# Nanobody changes at the surface of FliS

The target is protein FliS from Bacillota: MSETSKSYLTDEERTALSNASGAELTLLLYNQLIKLAGLEKDYIAAKDNENAKNCSDQIVKLLDYFISSLDNQYDTAKDFERMYVYLKGRAIEAESMILGNDSFGASSILNEIIRHITSIRDTWSKVMAASA

The starting binder is a nanobody, numbered sequentially along its chain: QVQLQESGGGLVQAGGSLRLSCAASRSSSRILKINWYRQPPGMQRELVATISDSGATNYADSVKGRFTISRDRARNTVYLQMNSLKPEDTGVYYCNAFAINLEGVDLDFYWGQGTQVTVSS

Every structure and binding effect described here is predicted by computation, not measured.

## The CDR loops and the target's helices

What happens with L32W/D106T, when the binder's L32 in CDR1 rests against target L25, L29 and Y65, and D106 in CDR3 grazes target Q58? The mutant is a far poorer predicted binder than the parent (the best design so far), which stays. No reliable pose emerges. Tryptophan may be too bulky for this hydrophobic patch, though the changes cannot be separated.

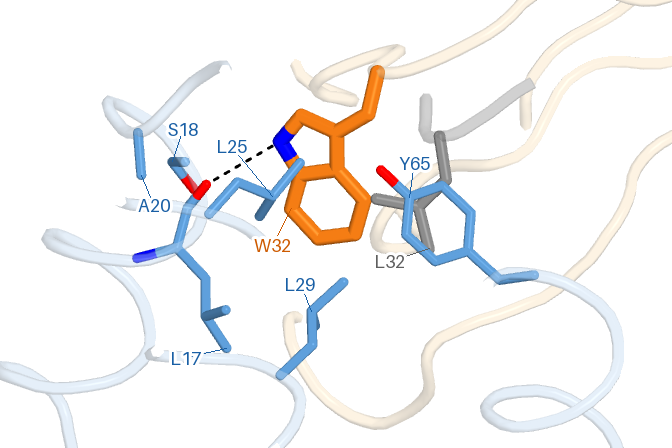
L32W near target L25, L29 and Y65, with the old side chain gray, the new one orange and target residues blue. In every panel, a dashed line is a polar contact in that particular model; the discussion ignores those that don't recur across predictions.

The binder's R30 in CDR1 hydrogen-bonds to the backbone of target L17 and A20 and touches L25. In CDR3, N101 brushes target L9, while L102 lies against R14, L17 and S18. How does R30P/N101Y/L102P fare? It is predicted to bind far more weakly, and its placement is uncertain. Proline cannot donate arginine's hydrogen bonds, and two prolines may distort the loops.

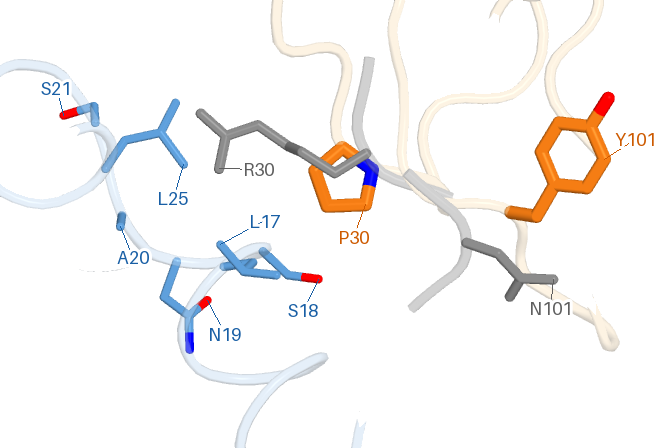
R30P and N101Y near target L17, A20 and L25.

What about S52N/D53W/N101L? In the binder's CDR2, S52 grazes target S69 and D53 touches L25; N101 only skims L9. These changes are expected to hurt greatly, and the complex cannot be modelled with confidence. The larger CDR2 side chains may crowd the surface.

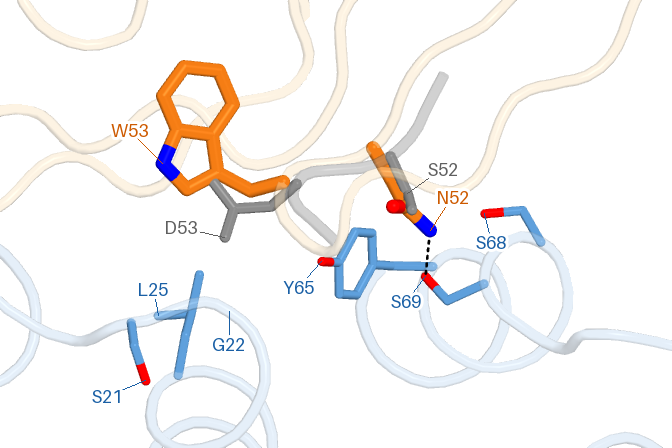
D53W and S52N near target L25, Y65 and S69.

CDR3's F98 lies on target K61 and Y65, I100 lightly touches L17 and L29, and D106 grazes Q58. What does F98L/I100L/D106Y do? It is computed to be unfavorable. Binder L100 meets target L17 and Y106 reaches E3, but L98 keeps only K61, and several contacts elsewhere go. Losing the aromatic ring against target Y65 may outweigh the gains.

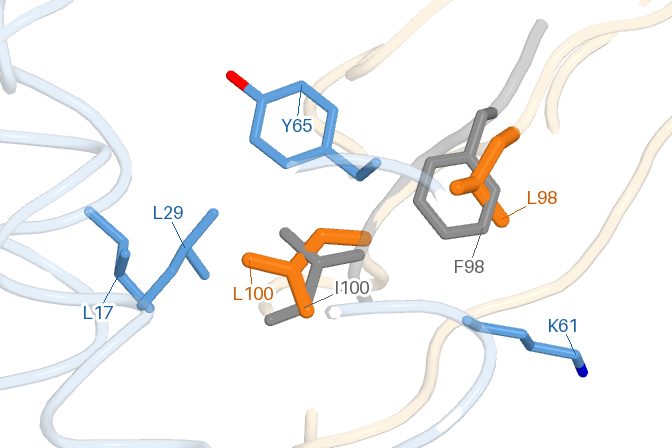
F98L and I100L near target L17, L29, K61 and Y65.

How does D53S/N58K/E103D compare, given that binder D53 touches target L25, N58 in CDR2 skims S68, and the backbone of E103 in CDR3 bonds to S7? Predicted binding is about the same, so the parent stays. Binder D103 adds a salt bridge to target R14 and K58 rests on S68, while S53 loosens the L25 contact. Gains and losses may cancel.

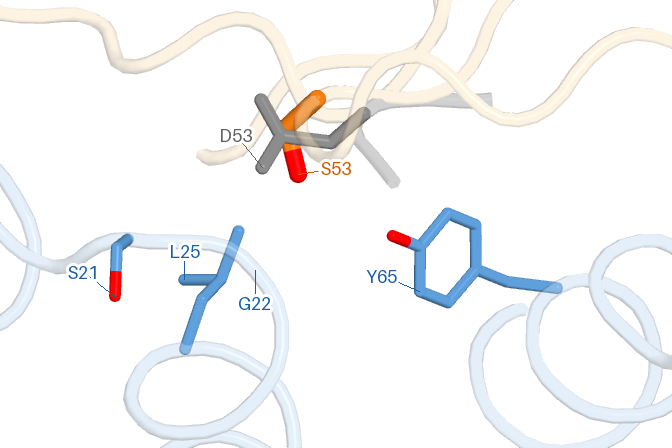
D53S near target G22, L25 and Y65.

## Around target Q58, K61 and Y65

Binder D106 hardly touches target Q58, whereas D108 in CDR3 forms a salt bridge with K61. What follows from D106S/D108F? The mutant is a much poorer predicted binder, with no dependable pose. Removing two negative charges near a lysine, and adding a bulky ring, could be responsible.

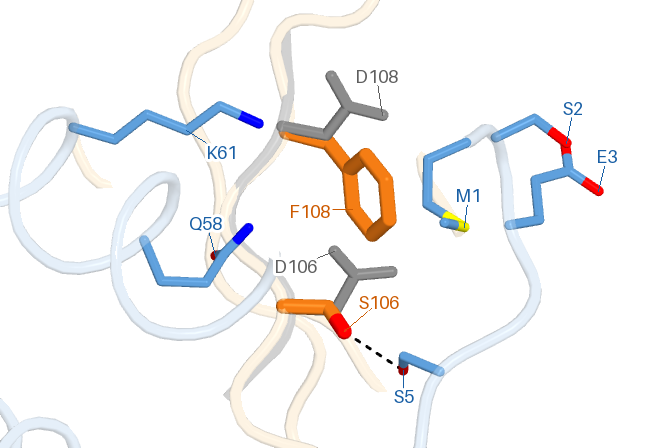
D106S and D108F near target Q58 and K61.

Binder S52 grazes target S69. In CDR3, V105 touches target Y8 and L36, and L107 contacts Q58, K61 and L62, with backbone bonds to the first two. How does S52T/V105E/L107F fare? It is predicted to bind more tightly and becomes the parent. Binder F107 keeps the backbone bonds and reaches target L29 and L36, T52 meets Y65, S68 and S69, and E105 stays on Y8. The ring and threonine's extra methyl probably fill space better, though no change is tested alone.

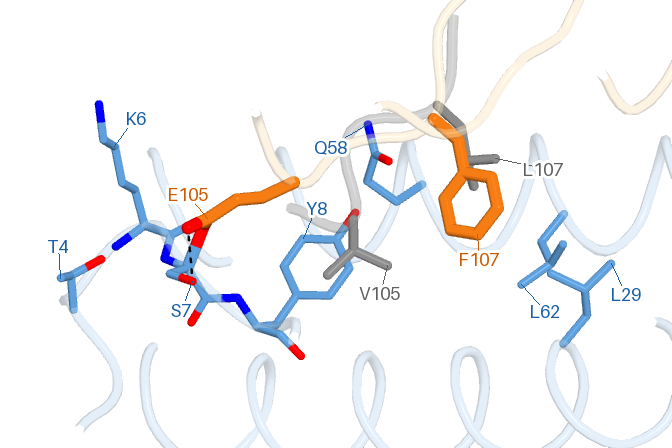
L107F and V105E near target Y8, L29, Q58 and L62.

With binder D53 on target L25, I100 brushing L17 and E105 on Y8, what does D53S/I100R/E105D bring? Predicted binding is essentially unchanged, and the parent stays. The pose shifts: binder D105 bonds to target S7 and R14, and S53 to the S18 backbone. However, binder R100 sits beside the like-charged target R14, and R30 loses its backbone bonds, possibly offsetting the gains.

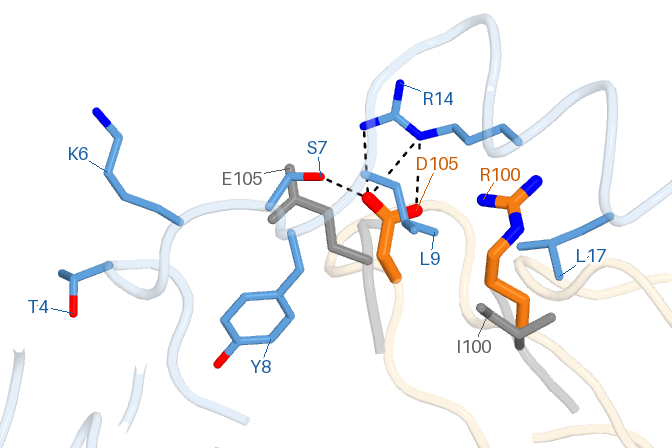
E105D and I100R near target S7, Y8, R14 and L17.

What of L32M/F98Y/D108N, which alters two binder residues resting on target Y65 and the salt bridge partner of K61? It is expected to hurt severely. No trustworthy pose is found, so contacts cannot explain it. Even modest changes in shape and charge may add up when they fall close together.

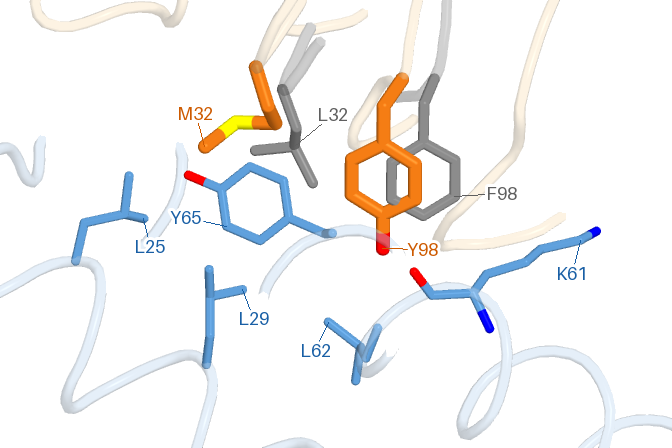
L32M and F98Y near target L29, K61 and Y65.

Binder T52 touches target Y65, S68 and S69, D53 touches L25, and F107 spans L29, L36, Q58 and L62. How does T52S/D53S/F107L compare? It is a poorer predicted binder. Binder S53 bonds to target Y65, but S52 keeps only S69, and L107 loses L29 and L36. Since D53S appeared in two neutral mutants, the smaller residues at 52 and 107 are the likelier cause.

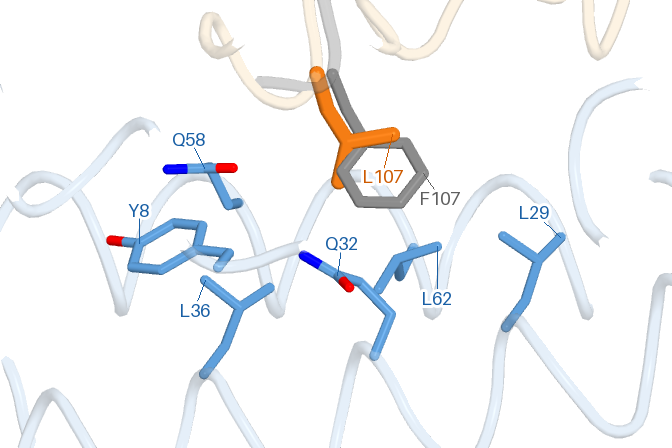
F107L near target L29, L36, Q58 and L62.

What happens with K33E/I100L, where CDR1's K33 lies on target Y65 and binder I100 just reaches L17? The pair is computed to be favorable and is carried forward. Binder E33 keeps the Y65 contact and L100 settles against L17, while N58 and E105 gain hydrogen bonds to the target backbone. Leucine's shape may fit better, but I100L also appeared in a poorer mutant, and the contacts do not explain any benefit from reversing the charge at 33.

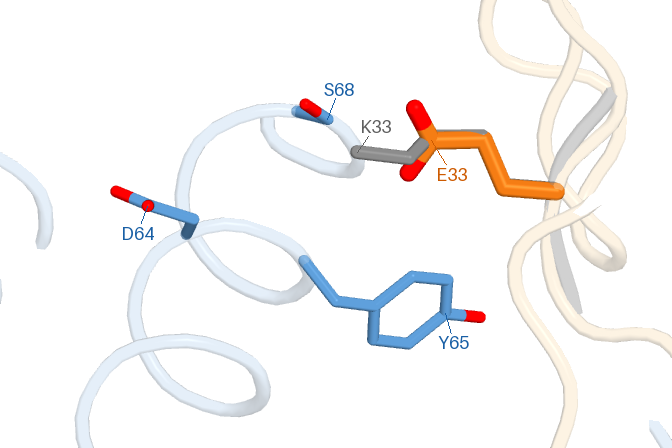
K33E near target D64, Y65 and S68.

Binder D108 pairs with target K61, which F109 in CDR3 also touches. What does D108E/F109Y do? Predicted binding barely moves, and the parent is retained. Binder Y109 still lies on K61, but E108 makes no lasting contact. The salt bridge therefore seems dispensable here, and its loss alone may not explain the earlier mutants at 108.

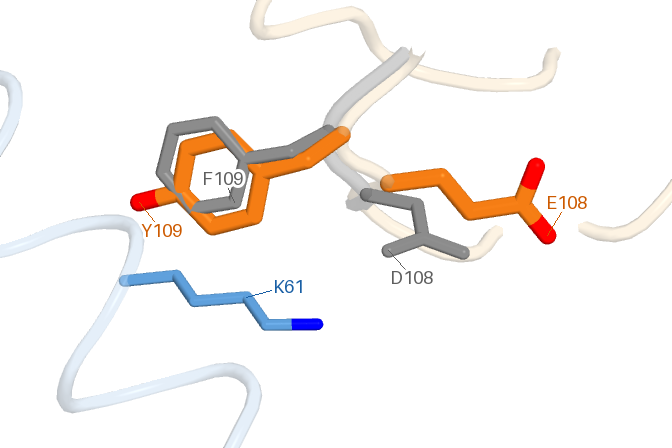
F109Y and D108E near target K61.

## The target's loops and their neighboring helices

In this parent, binder R30 bonds to the backbone of target L17, S18 and A20 and touches L25, while A56 in CDR2 rests on S69. How does R30H/A56S fare? It is predicted to bind much more weakly. Although binder S56 adds a bond to target S69, H30 keeps only the L17 bond and the L25 contact. Histidine probably lacks arginine's reach and multiple hydrogen-bond donors.

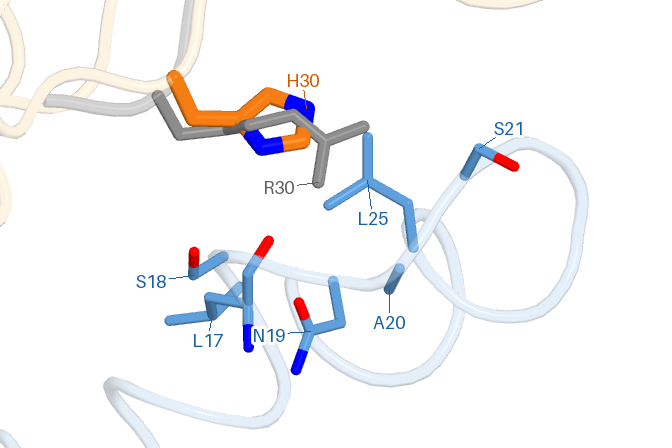
R30H near target L17, S18, A20 and L25.

What about L102R/E103P? Binder L102 lies against target R14, L17 and S18, with a backbone bond to R14, which E103 only grazes. The changes are expected to hurt. The pose moves, and binder R102 keeps the backbone bond but none of the packing. A positive side chain likely suits the neighborhood of target R14 poorly, and proline may constrain the loop.

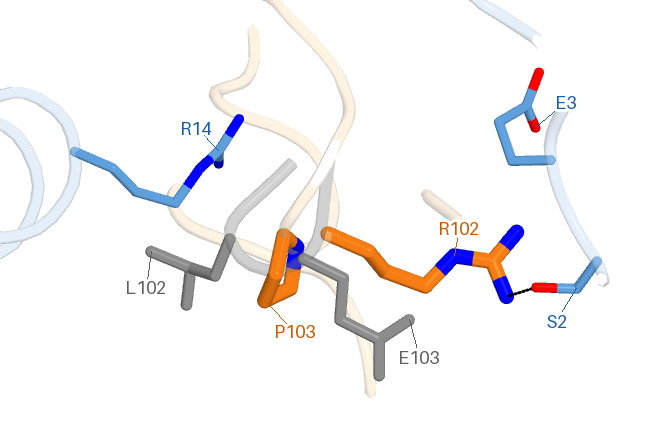
L102R and E103P near target E3 and R14, with the old binder laid onto the new pose.

Binder R30 holds the target backbone around L17 to A20, L100 touches L17, and G104 in CDR3 has no persistent contact. What comes of R30G/L100S/G104S? The mutant is a far poorer predicted binder and cannot be placed reliably. It strips away both arginine's hydrogen bonds and a hydrophobic contact, and losing glycine may also strain CDR3.

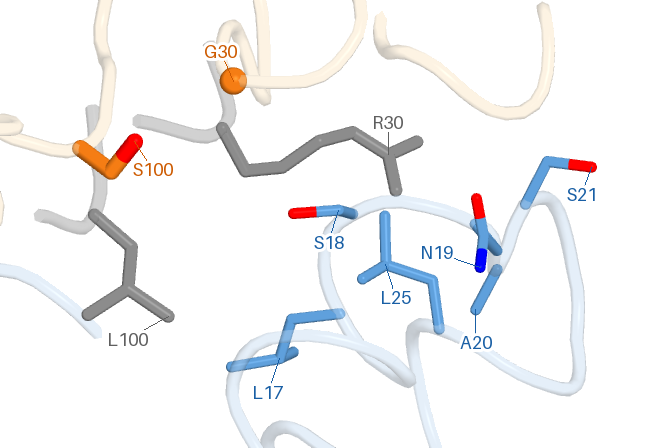
R30G and L100S near target L17, A20 and L25.

In CDR2, S54 skims target S69, A56 rests on it, and N58 bonds to the S68 backbone. How does S54G/A56I/N58K compare? It is predicted to bind more tightly and becomes the parent. Binder G54 has no stable contact, I56 reaches target S69 and D71, and K58 bonds to the backbone of I67, S68 and L70. Lysine plausibly suits the exposed carbonyls at this helix end, though N58K was also in a neutral mutant and may need these companions.

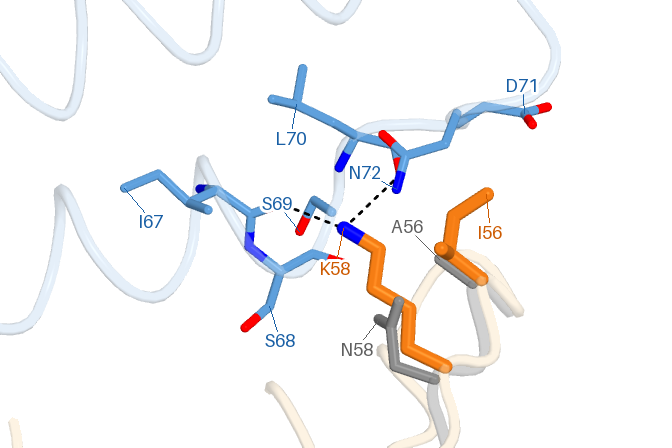
N58K and A56I near target I67, S68, S69, L70 and D71.

What does R30Y/E105Y do? Binder R30 bonds to the backbone of target L17 and A20, and E105 now hydrogen-bonds along S7, Y8 and L9 and forms a salt bridge with R14. The pair is computed to be strongly unfavorable. Binder Y30 retains only target L25, and Y105 touches only K6. Both polar networks vanish, which probably accounts for the drop.

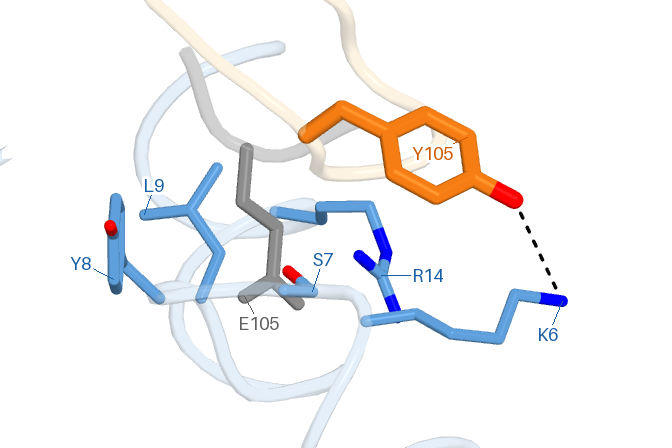
E105Y near target K6, S7, Y8, L9 and R14.

Binder I56 touches target S69 and D71, L102 covers L17 and S18, and F107 lies against L29, Q58 and L62. How does I56Q/L102I/F107S fare? It is expected to hurt greatly. In a shifted pose, binder Q56 moves to target S68, I102 loses contact, and S107 bonds to Q32 and Q58. New polar contacts apparently cannot replace the lost hydrophobic packing.

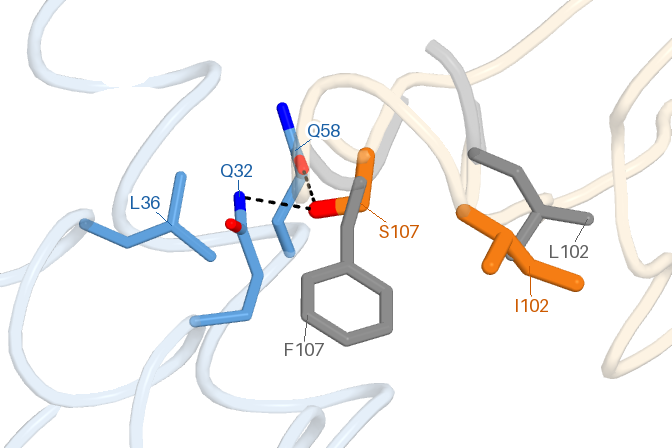
F107S and L102I near target Q32, L36 and Q58, with the old binder laid onto the new pose.

## The interface as a whole

The best design carries K33E/S52T/S54G/A56I/N58K/I100L/V105E/L107F. It is a far better predicted binder than the start, and its interface is modelled with confidence.

Its sequence is: QVQLQESGGGLVQAGGSLRLSCAASRSSSRILEINWYRQPPGMQRELVATITDGGITKYADSVKGRFTISRDRARNTVYLQMNSLKPEDTGVYYCNAFALNLEGEDFDFYWGQGTQVTVSS

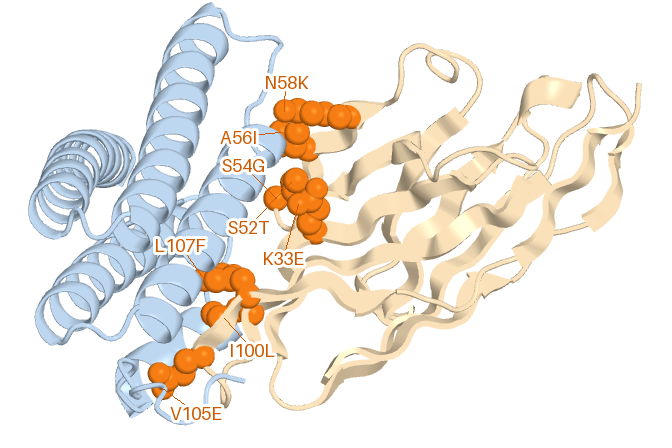
The whole final complex, with the target pale blue, the binder pale orange and side chains that differ from the start as orange spheres.

Because changes came in groups, preferences at single positions are inferences. The predictions favor hydrophobic side chains of the right shape on the target's helices: binder L32 and F98 around target Y65, L100 and L102 on L17, and F107 against L29 and L62. In CDR2, they favor T52 on target Y65 and S68, and I56 on S69 and D71.

Around this packing, they favor charged side chains that can reach the target backbone: binder R30 at L17 and A20, K58 at I67, S68 and L70, and an acidic residue at 105 near S7 to L9 and R14. Binder E33 is compatible with target Y65 and S68, while serine at 53 and the D108E/F109Y pair appear tolerated.

The predictions argue against replacing binder R30, L32, F98 or L102, shrinking F107, putting prolines in the contact loops, or placing positive charge beside target R14.